# Mutating a minibinder against an Asgard DUF3303 domain

The binder covered a largely hydrophobic sheet surface, and the strands and loops bordering it, on a DUF3303 domain-containing protein from the Asgard group.

Target sequence: MNFIVFWEYDPDELEKVVRRLKKFEKEIKKNPSKYPKMTFGPYLFGGESKGITVCDIEDDEQPVNFHLYFQAELKMSFVPIVEVDTALELISQK

Starting binder, 72 residues: SEVRIYQIDPDTIEIREGERSLQFIILDDGRLEIRQRDKDGNVKVFLMFVENPSELEKFINSDGELYEISFN

Predicted starting complex, target first:
């Protein structure tokens, strides 16, 4: 299952967000199965205090753990996306 | 590595970081097609079924202004 995650942060807290993301890189290496697989990003964009990542999840705990890890720093919006090949297979099973 | 946003055409916006990219393509019916290219050149195509494109509009600055920050 795939999601796009749009996230926002307080511009005054950019250093805190950057430090948390660097710690997250180490956390993923230590506990890779706890979090979604990041297939694009995470990236921060300057000027509007927001960022994006695309992720692939194996179970419903992974997005919760991802959200909780950044609960103090980011407002996250998870938007589901479906691979075209998967959508075509589901349609053909009608 | 730098992250850049490009307006490819009126219906297509691309976020690019090195060899990786994510394109948002507005389809004729108003849905979004998403094309993701990884560092090895593999492309995956997704559809976004959410009827509210406001998340993308909030994300994208008007007139194709570039934004950059990357983690290294």
């Amino acid at each position: 299952m795939n999601f796009i995650v749009f996230w926002e942060y307080d511009p005054d807290e950019l250093e805190k967000v950057v430090r948390r993301l660097k710690k997250f890189e180490k956390e993923i290496k230590k506990n890779p199965s706890k979090y979604p697989k990041m297939t694009f990003g995470p990236y921060l964009f300057g000027g509007e205090s927001k960022g994006i990542t695309v992720c692939d999840i194996e179970d419903d705990e992974q997005p919760v753990n991802f959200h909780l890890y950044f609960q103090a720093e980011l407002k996250m919006s998870f938007v589901p996306i479906v691979e075209v090949d998967t959508a075509l297979e589901l349609i053909s099973q009608k | 590595s730098e992250v850049r946003i490009y307006q490819i055409d009126p219906d297509t916006i691309e976020i690019r970081e090195g060899e990786r990219s994510l394109q948002f393509i507005i389809l004729d019916d108003g849905r979004l097609e998403i094309r993701q290219r990884d560092k090895d050149g593999n492309v995956k195509v997704f559809l976004m079924f959410v009827e509210n494109p406001s998340e993308l509009e909030k994300f994208i600055n008007s007139d194709g202004e570039l934004y950059e920050i990357s983690f290294n």

All structures and binding effects here were computed, and none was measured. Each design was made from, and compared with, the best sequence so far, called the template.

## Design 1: F46V

Taken alone, F46V was predicted to bind far less tightly than the template. The binder's Phe46, in strand 5, had rested against target Asn2, Ile81, Val82 and Glu83. With valine, no reliable complex emerged. A short, branched side chain probably could not cover the surface spanned by the ring.

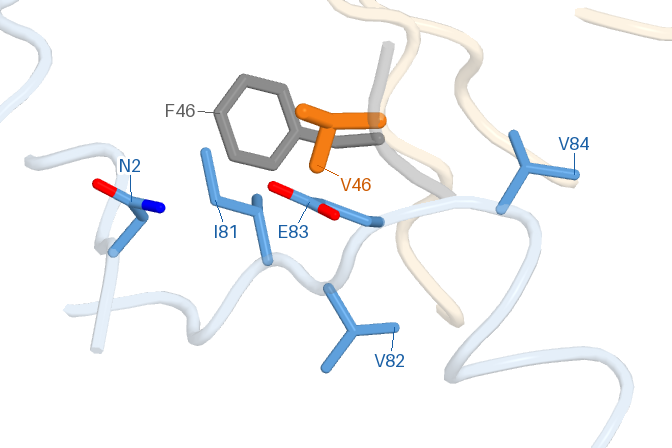
Binder F46V near target Asn2, Ile81, Val82 and Glu83, with the old side chain gray, the new one orange and target residues blue. These views use one predicted model apiece and draw its polar contacts as dashes; the description keeps to bonds found in a majority of the models.

## Design 2: I15Y and F59Y

With I15Y and F59Y in place, predicted binding was looser, and the binder's placement became uncertain. Its Ile15 in strand 2 had contacted target Phe40, Phe45 and Ile52, and its Phe59 in helix 1 had met target Phe6, Phe45 and Lys50. Both mutations brought extra bulk and a hydroxyl to mostly nonpolar surroundings, so either could have been responsible.

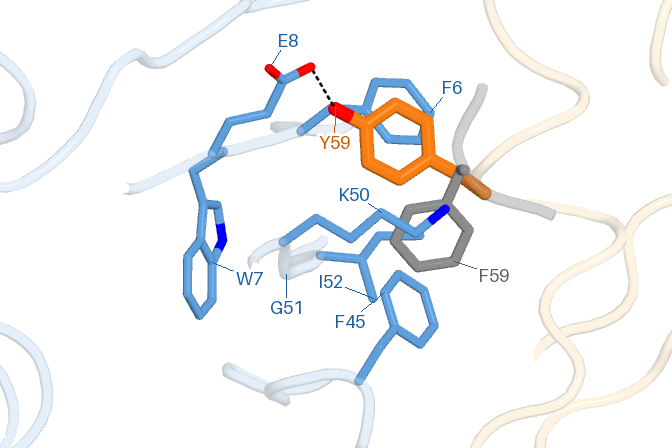
Binder F59Y near target Phe6, Phe45, Lys50 and Ile52.

## Design 3: V45Q and L47K

V45Q with L47K: essentially no change in predicted binding. These strand 5 positions kept their backbone hydrogen bonds to target Val84 and Val82, respectively. Gln45 lost valine's side-chain contact with Val84, while Lys47 still lay against that residue. Backbone pairing probably explained the tolerance for polar side chains. Neither mutation was kept.

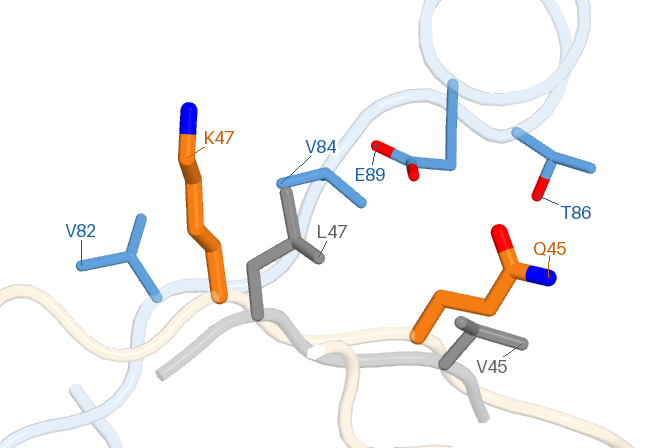
Binder V45Q and L47K beside target Val82 and Val84.

## Design 4: R20Q

Given R20Q, binding was expected to be about unaltered. The binder's Arg20 in strand 3 had leaned on target Phe40, whereas the shorter glutamine only grazed target Thr39 and Tyr43. The arginine contact appeared dispensable, and the template stayed the same.

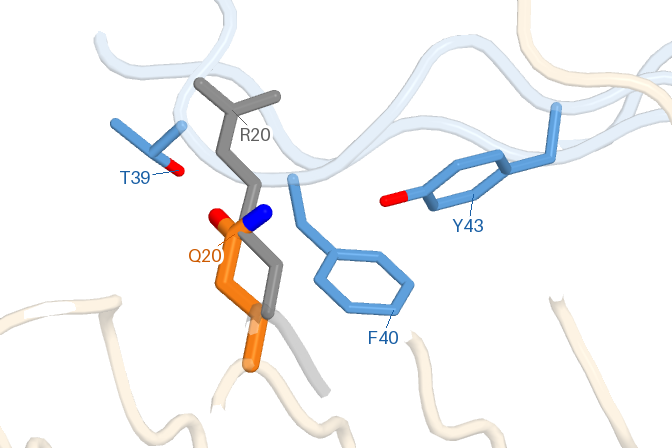
Binder R20Q near target Thr39, Phe40 and Tyr43.

## Design 5: I34V and V45P

Modeled together, I34V and V45P appeared to leave binding largely unaffected. In the binder's strand 4, the smaller Val34 retained target Ile4 but lost Ile81. Pro45 preserved both the contact and the backbone hydrogen bond with target Val84. Proline has no amide hydrogen, so its carbonyl presumably accepted that bond. The pair was not carried forward.

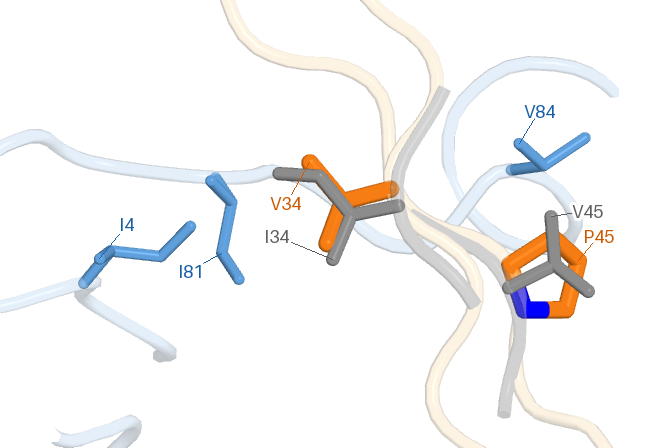
Binder I34V and V45P with target Ile4, Ile81 and Val84.

## Design 6: E17D and V45P

The E17D and V45P variant was predicted to bind about as tightly as the template. Asp17 in the binder's strand 2, though shorter than glutamate, still touched and hydrogen-bonded to target Tyr43. Pro45 again held target Val84. Both mutations conserved the local interactions, and the template was retained.

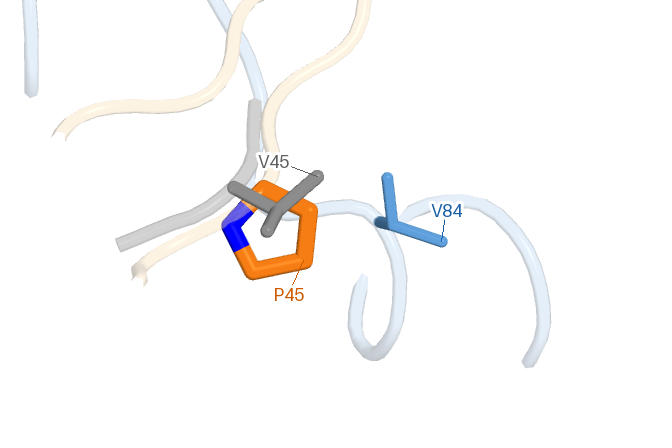
Binder V45P beside target Val84.

## Design 7: L22A

Once L22A was introduced, the binder was predicted to bind much as before. Its Leu22 in strand 3 had reached target Phe40 and Val54, while alanine reached only Phe40. The binder's Phe24 also gained contact with Phe40, perhaps compensating. The template kept leucine.

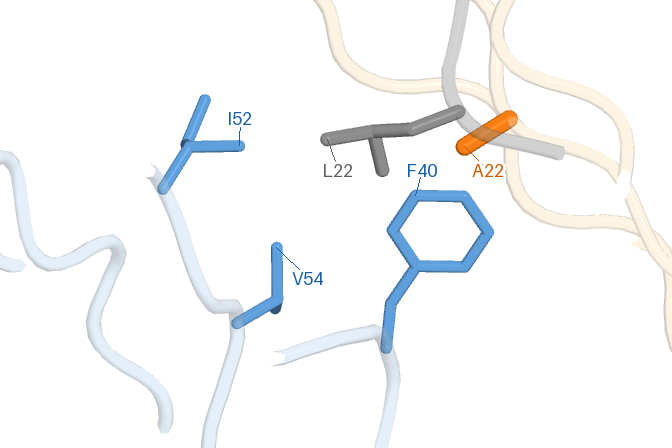
Binder L22A near target Phe40, Ile52 and Val54.

## Design 8: I34M and F46V

I34M with F46V: a far worse predicted binder. No dependable arrangement remained to show what replaced the contacts of binder Ile34 with target Ile4 and Ile81, or those of binder Phe46 around Ile81. F46V alone had caused a similar loss, so the methionine could not be judged.

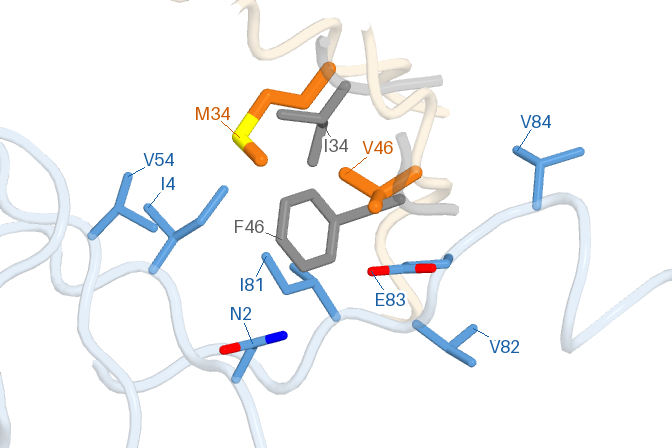
Binder I34M and F46V near target Asn2, Ile4, Ile81 and Val82.

## Design 9: F46I and N72P

Given F46I and N72P, expected binding was greatly diminished, and the complex could not be placed reliably. The binder's terminal Asn72 had only brushed target Lys22, while its Phe46 had covered the patch from target Ile81 to Glu83. Losing the ring was the likelier cause, as isoleucine is branched like valine, though the proline's effect was not separated.

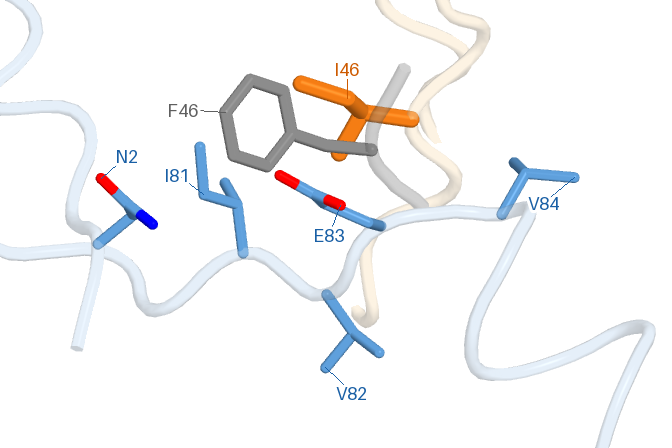
Binder F46I near target Asn2, Ile81, Val82 and Glu83.

## Design 10: L22F and M48I

L22F and M48I, modeled as a pair, appeared to impair binding severely and left no trustworthy complex. The binder's Met48 in strand 5 had contacted target Val79 and Ile81, and its Leu22 had met target Phe40 and Val54. A ring at position 22 might have crowded the sheet, or isoleucine might have lacked methionine's reach.

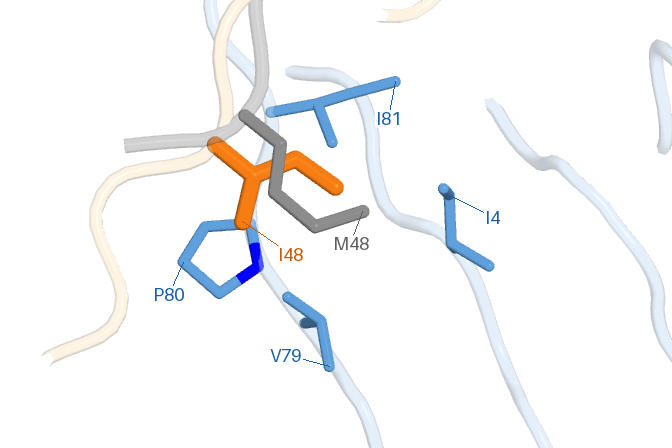
Binder M48I near target Ile4, Val79 and Ile81.

## Design 11: R20W and M48L

The R20W and M48L variant was predicted to bind far less tightly, again without a settled position on the target. Tryptophan added bulk where binder Arg20 had met target Phe40, and leucine replaced the flexible chain beside target Val79 and Ile81. Both designs lacking Met48 had fared badly, suggesting a need for an unbranched chain, but each also carried a new aromatic residue.

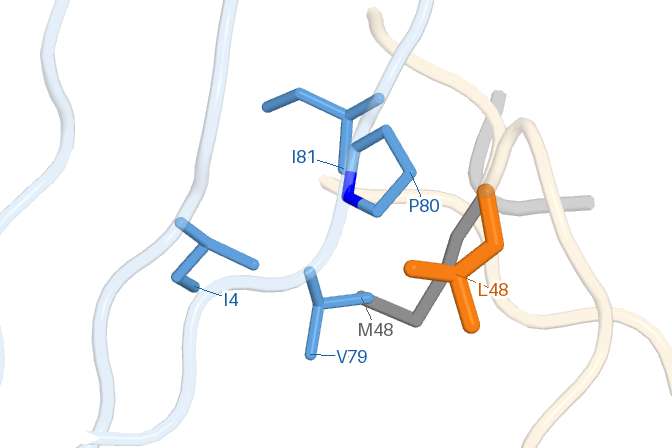
Binder M48L near target Ile4, Val79 and Ile81.

## Design 12: E68R

With E68R in place, predicted binding was tighter. The binder's Glu68 in strand 6 had scarcely reached target Gly46, whereas arginine lay against target Tyr43. Nearby, binder Ser62 gained contacts with target Phe45 and Lys50, and binder Glu65 formed a backbone hydrogen bond with Gly46. Binder Gln36 lost interactions with target Thr39. The gain may have reflected a reseating of this part of the binder as much as arginine's affinity for aromatic rings. This became the template.

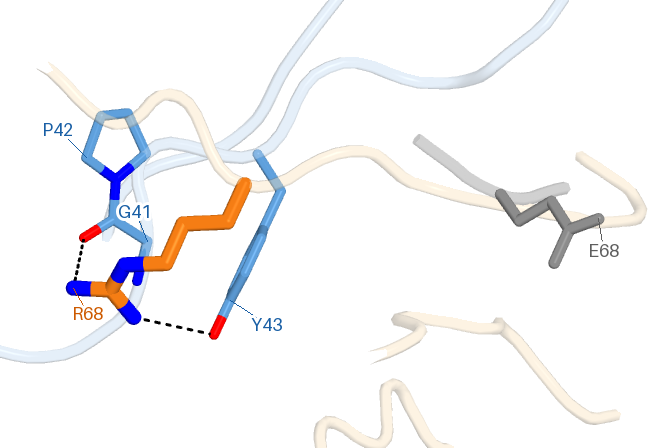
Binder E68R near target Gly41, Pro42 and Tyr43, with the old binder superimposed on the new pose.

## Design 13: E17D and L56V

E17D with L56V: a better predicted binder. Binder Asp17 maintained the hydrogen bond to target Tyr43. In helix 1, Leu56 had made no persistent target contact, but Val56 met target Phe6, as did binder Met48. The smaller residue may have let the helix settle against that ring. E17D had appeared in a neutral pair earlier, which pointed toward L56V without isolating it. Both were carried forward.

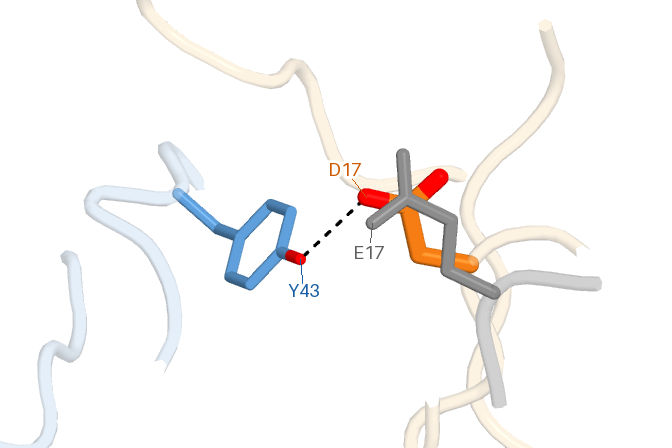
Binder E17D beside target Tyr43.

## Design 14: R68E and F71L

Given R68E and F71L, binding was expected to improve. The restored binder Glu68 now contacted target Tyr43, so that contact did not require arginine. In the binder's tail, Phe71 had touched target Glu25 and Pro42. Leucine kept both and added target Phe24, Ile28 and Met38, suggesting a better fit into the hydrophobic recess between helix and sheet. Their separate effects were unknown, and both entered the template.

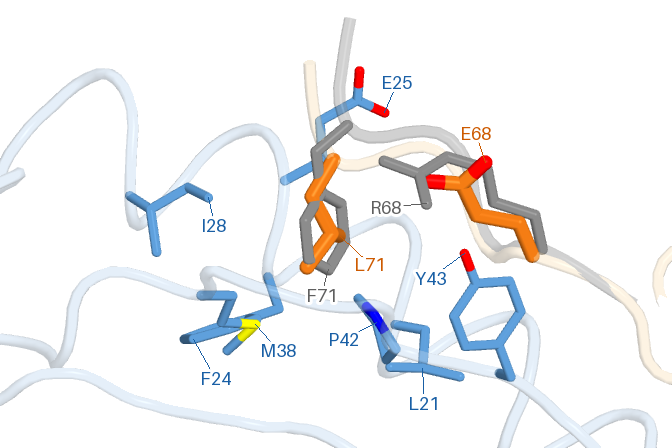
Binder F71L and R68E with target Phe24, Ile28, Met38, Pro42 and Tyr43.

## Design 15: V45P, N61D and E65P

Modeled together, V45P, N61D and E65P appeared to enhance binding. Binder Pro45 and Pro65 retained backbone hydrogen bonds to target Val84 and Gly46, respectively. Loop residue Asp61 skirted target Glu48 and Lys50, where asparagine had made no lasting contact, and binder Lys44 gained target Glu83. The prolines may have stiffened the backbone in its bound shape, though the contacts did not single out a cause. All three were kept.

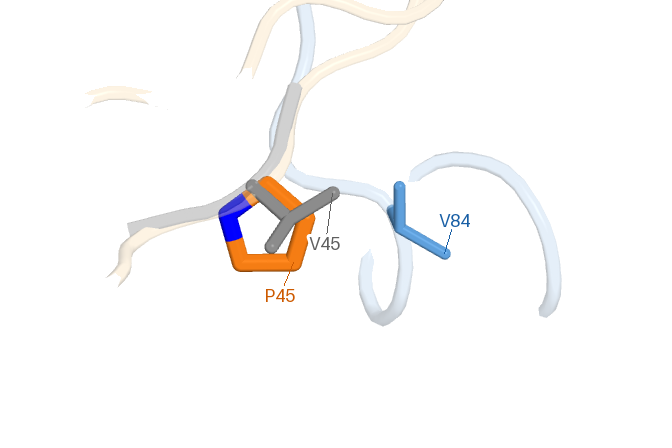
Binder V45P against target Val84.

## Design 16: Q36W and L47V

The Q36W and L47V variant was predicted to bind less tightly than the template. The binder's Gln36 in strand 4 had hydrogen-bonded to both the backbone and side chain of target Thr39, whereas tryptophan merely rested on it. Binder Val47 kept its backbone bond to target Val82 but no longer reached Val84, as leucine and lysine had. Either loss could have mattered, and both mutations were dropped.

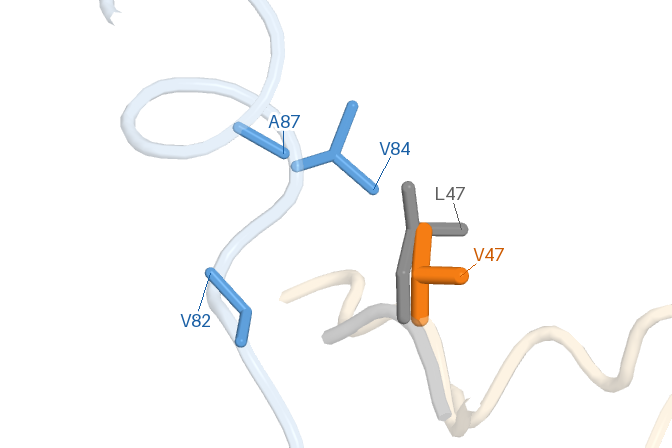
Binder L47V near target Val82, Val84 and Ala87.

## Design 17: F59Y and I69P

Once F59Y and I69P were introduced, predicted binding was far looser. Binder Tyr59 kept target Phe6 and Lys50 and gained Ile52, but lost Glu8, Phe45, Gly51 and the backbone bond to Lys50. In the tail, Ile69 had contacted target Trp7, Leu21, Pro42 and Leu44. Pro69 met only the stretch from Gly41 to Tyr43 and, lacking an amide hydrogen, could not donate the backbone bond to Pro42. Both sites plausibly contributed, and the template stood.

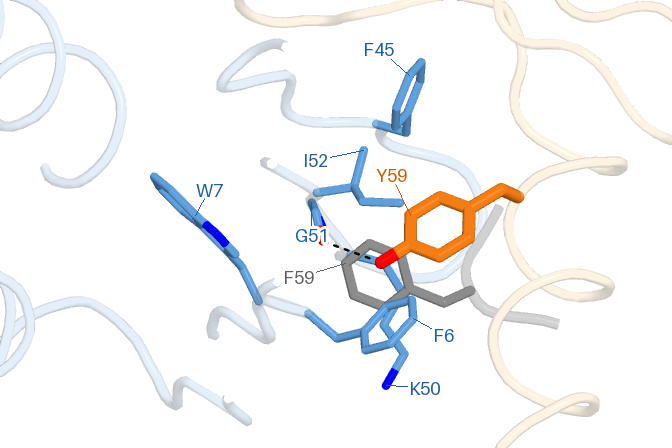
Binder F59Y near target Phe6, Phe45, Lys50 and Ile52, with the old binder superimposed on the new pose.

## Design 18: F24Y, F49I and L71V

F24Y, F49I and L71V together: a far worse predicted binder. In the binder's strand 3, Tyr24 kept target Ile4 and added Phe6 and Ile52. Loop residue Ile49 went from phenylalanine's glancing touch on target Pro80 to a backbone bond with it and contacts extending to Val82. However, binder Val71 lost target Phe24, and binder Met48 lost Ile4 and Phe6. A buried hydroxyl or an underfilled recess might have outweighed the new contacts, which by themselves did not explain the result. None was kept.

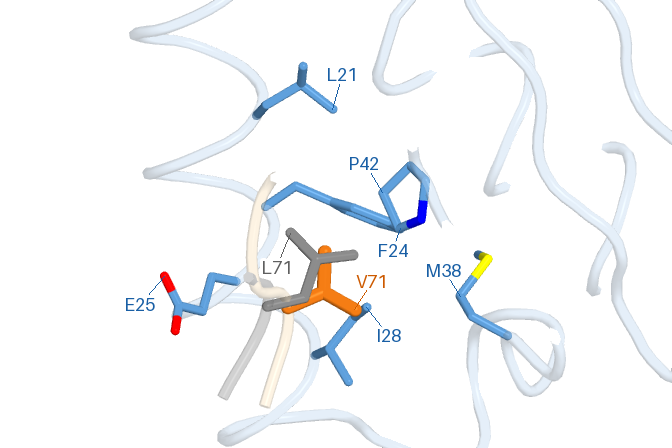
Binder L71V near target Phe24, Ile28, Met38 and Pro42.

## The final template

Design 15 was the best overall, with a confidently modeled interface and far better predicted binding than the start. It carried E17D, V45P, L56V, N61D, E65P and F71L.

Final binder: SEVRIYQIDPDTIEIRDGERSLQFIILDDGRLEIRQRDKDGNVKPFLMFVENPSEVEKFIDSDGPLYEISLN

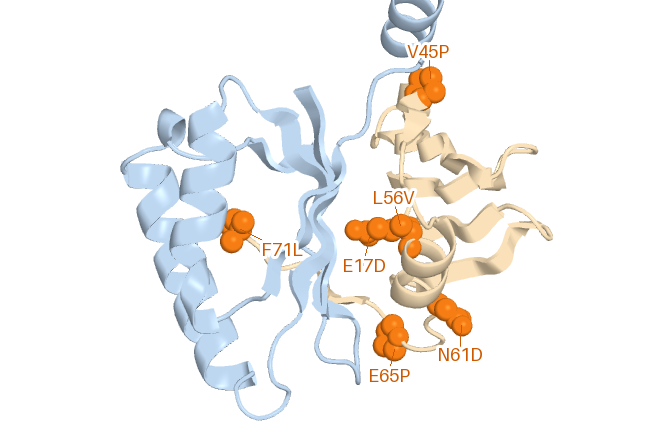
The whole final complex, with the target pale blue, the binder pale orange and side chains differing from the start as orange spheres.

## What this target wants

The predictions favored a hydrophobic binder face flanked by backbone pairing, with strand 5 along target Val82 to Val84 and binder residues 65 to 69 along target Pro42 to Gly46. The clearest preference was for phenylalanine at binder position 46, beside target Ile81.

Evidence from combined mutations favored flexible Met48, compact Val56 and aromatic Phe59 around target Phe6, with nonpolar Ile15 and Phe24 on the neighboring sheet. It also favored Ile69 for its side chain and backbone donor, Leu71 in the recess beside target Phe24, and hydrogen-bonding Gln36 at target Thr39. Either acid at binder position 17 served target Tyr43. Positions 45 and 65 accepted proline, and 20 and 22 tolerated smaller residues.

The predictions argued most directly against a small, branched residue at binder position 46. With less certainty, they disfavored branching at 48, tyrosine at 15, 24 or 59, bulky rings at 20, 22 or 36, proline at 69, and valine at 47 or 71.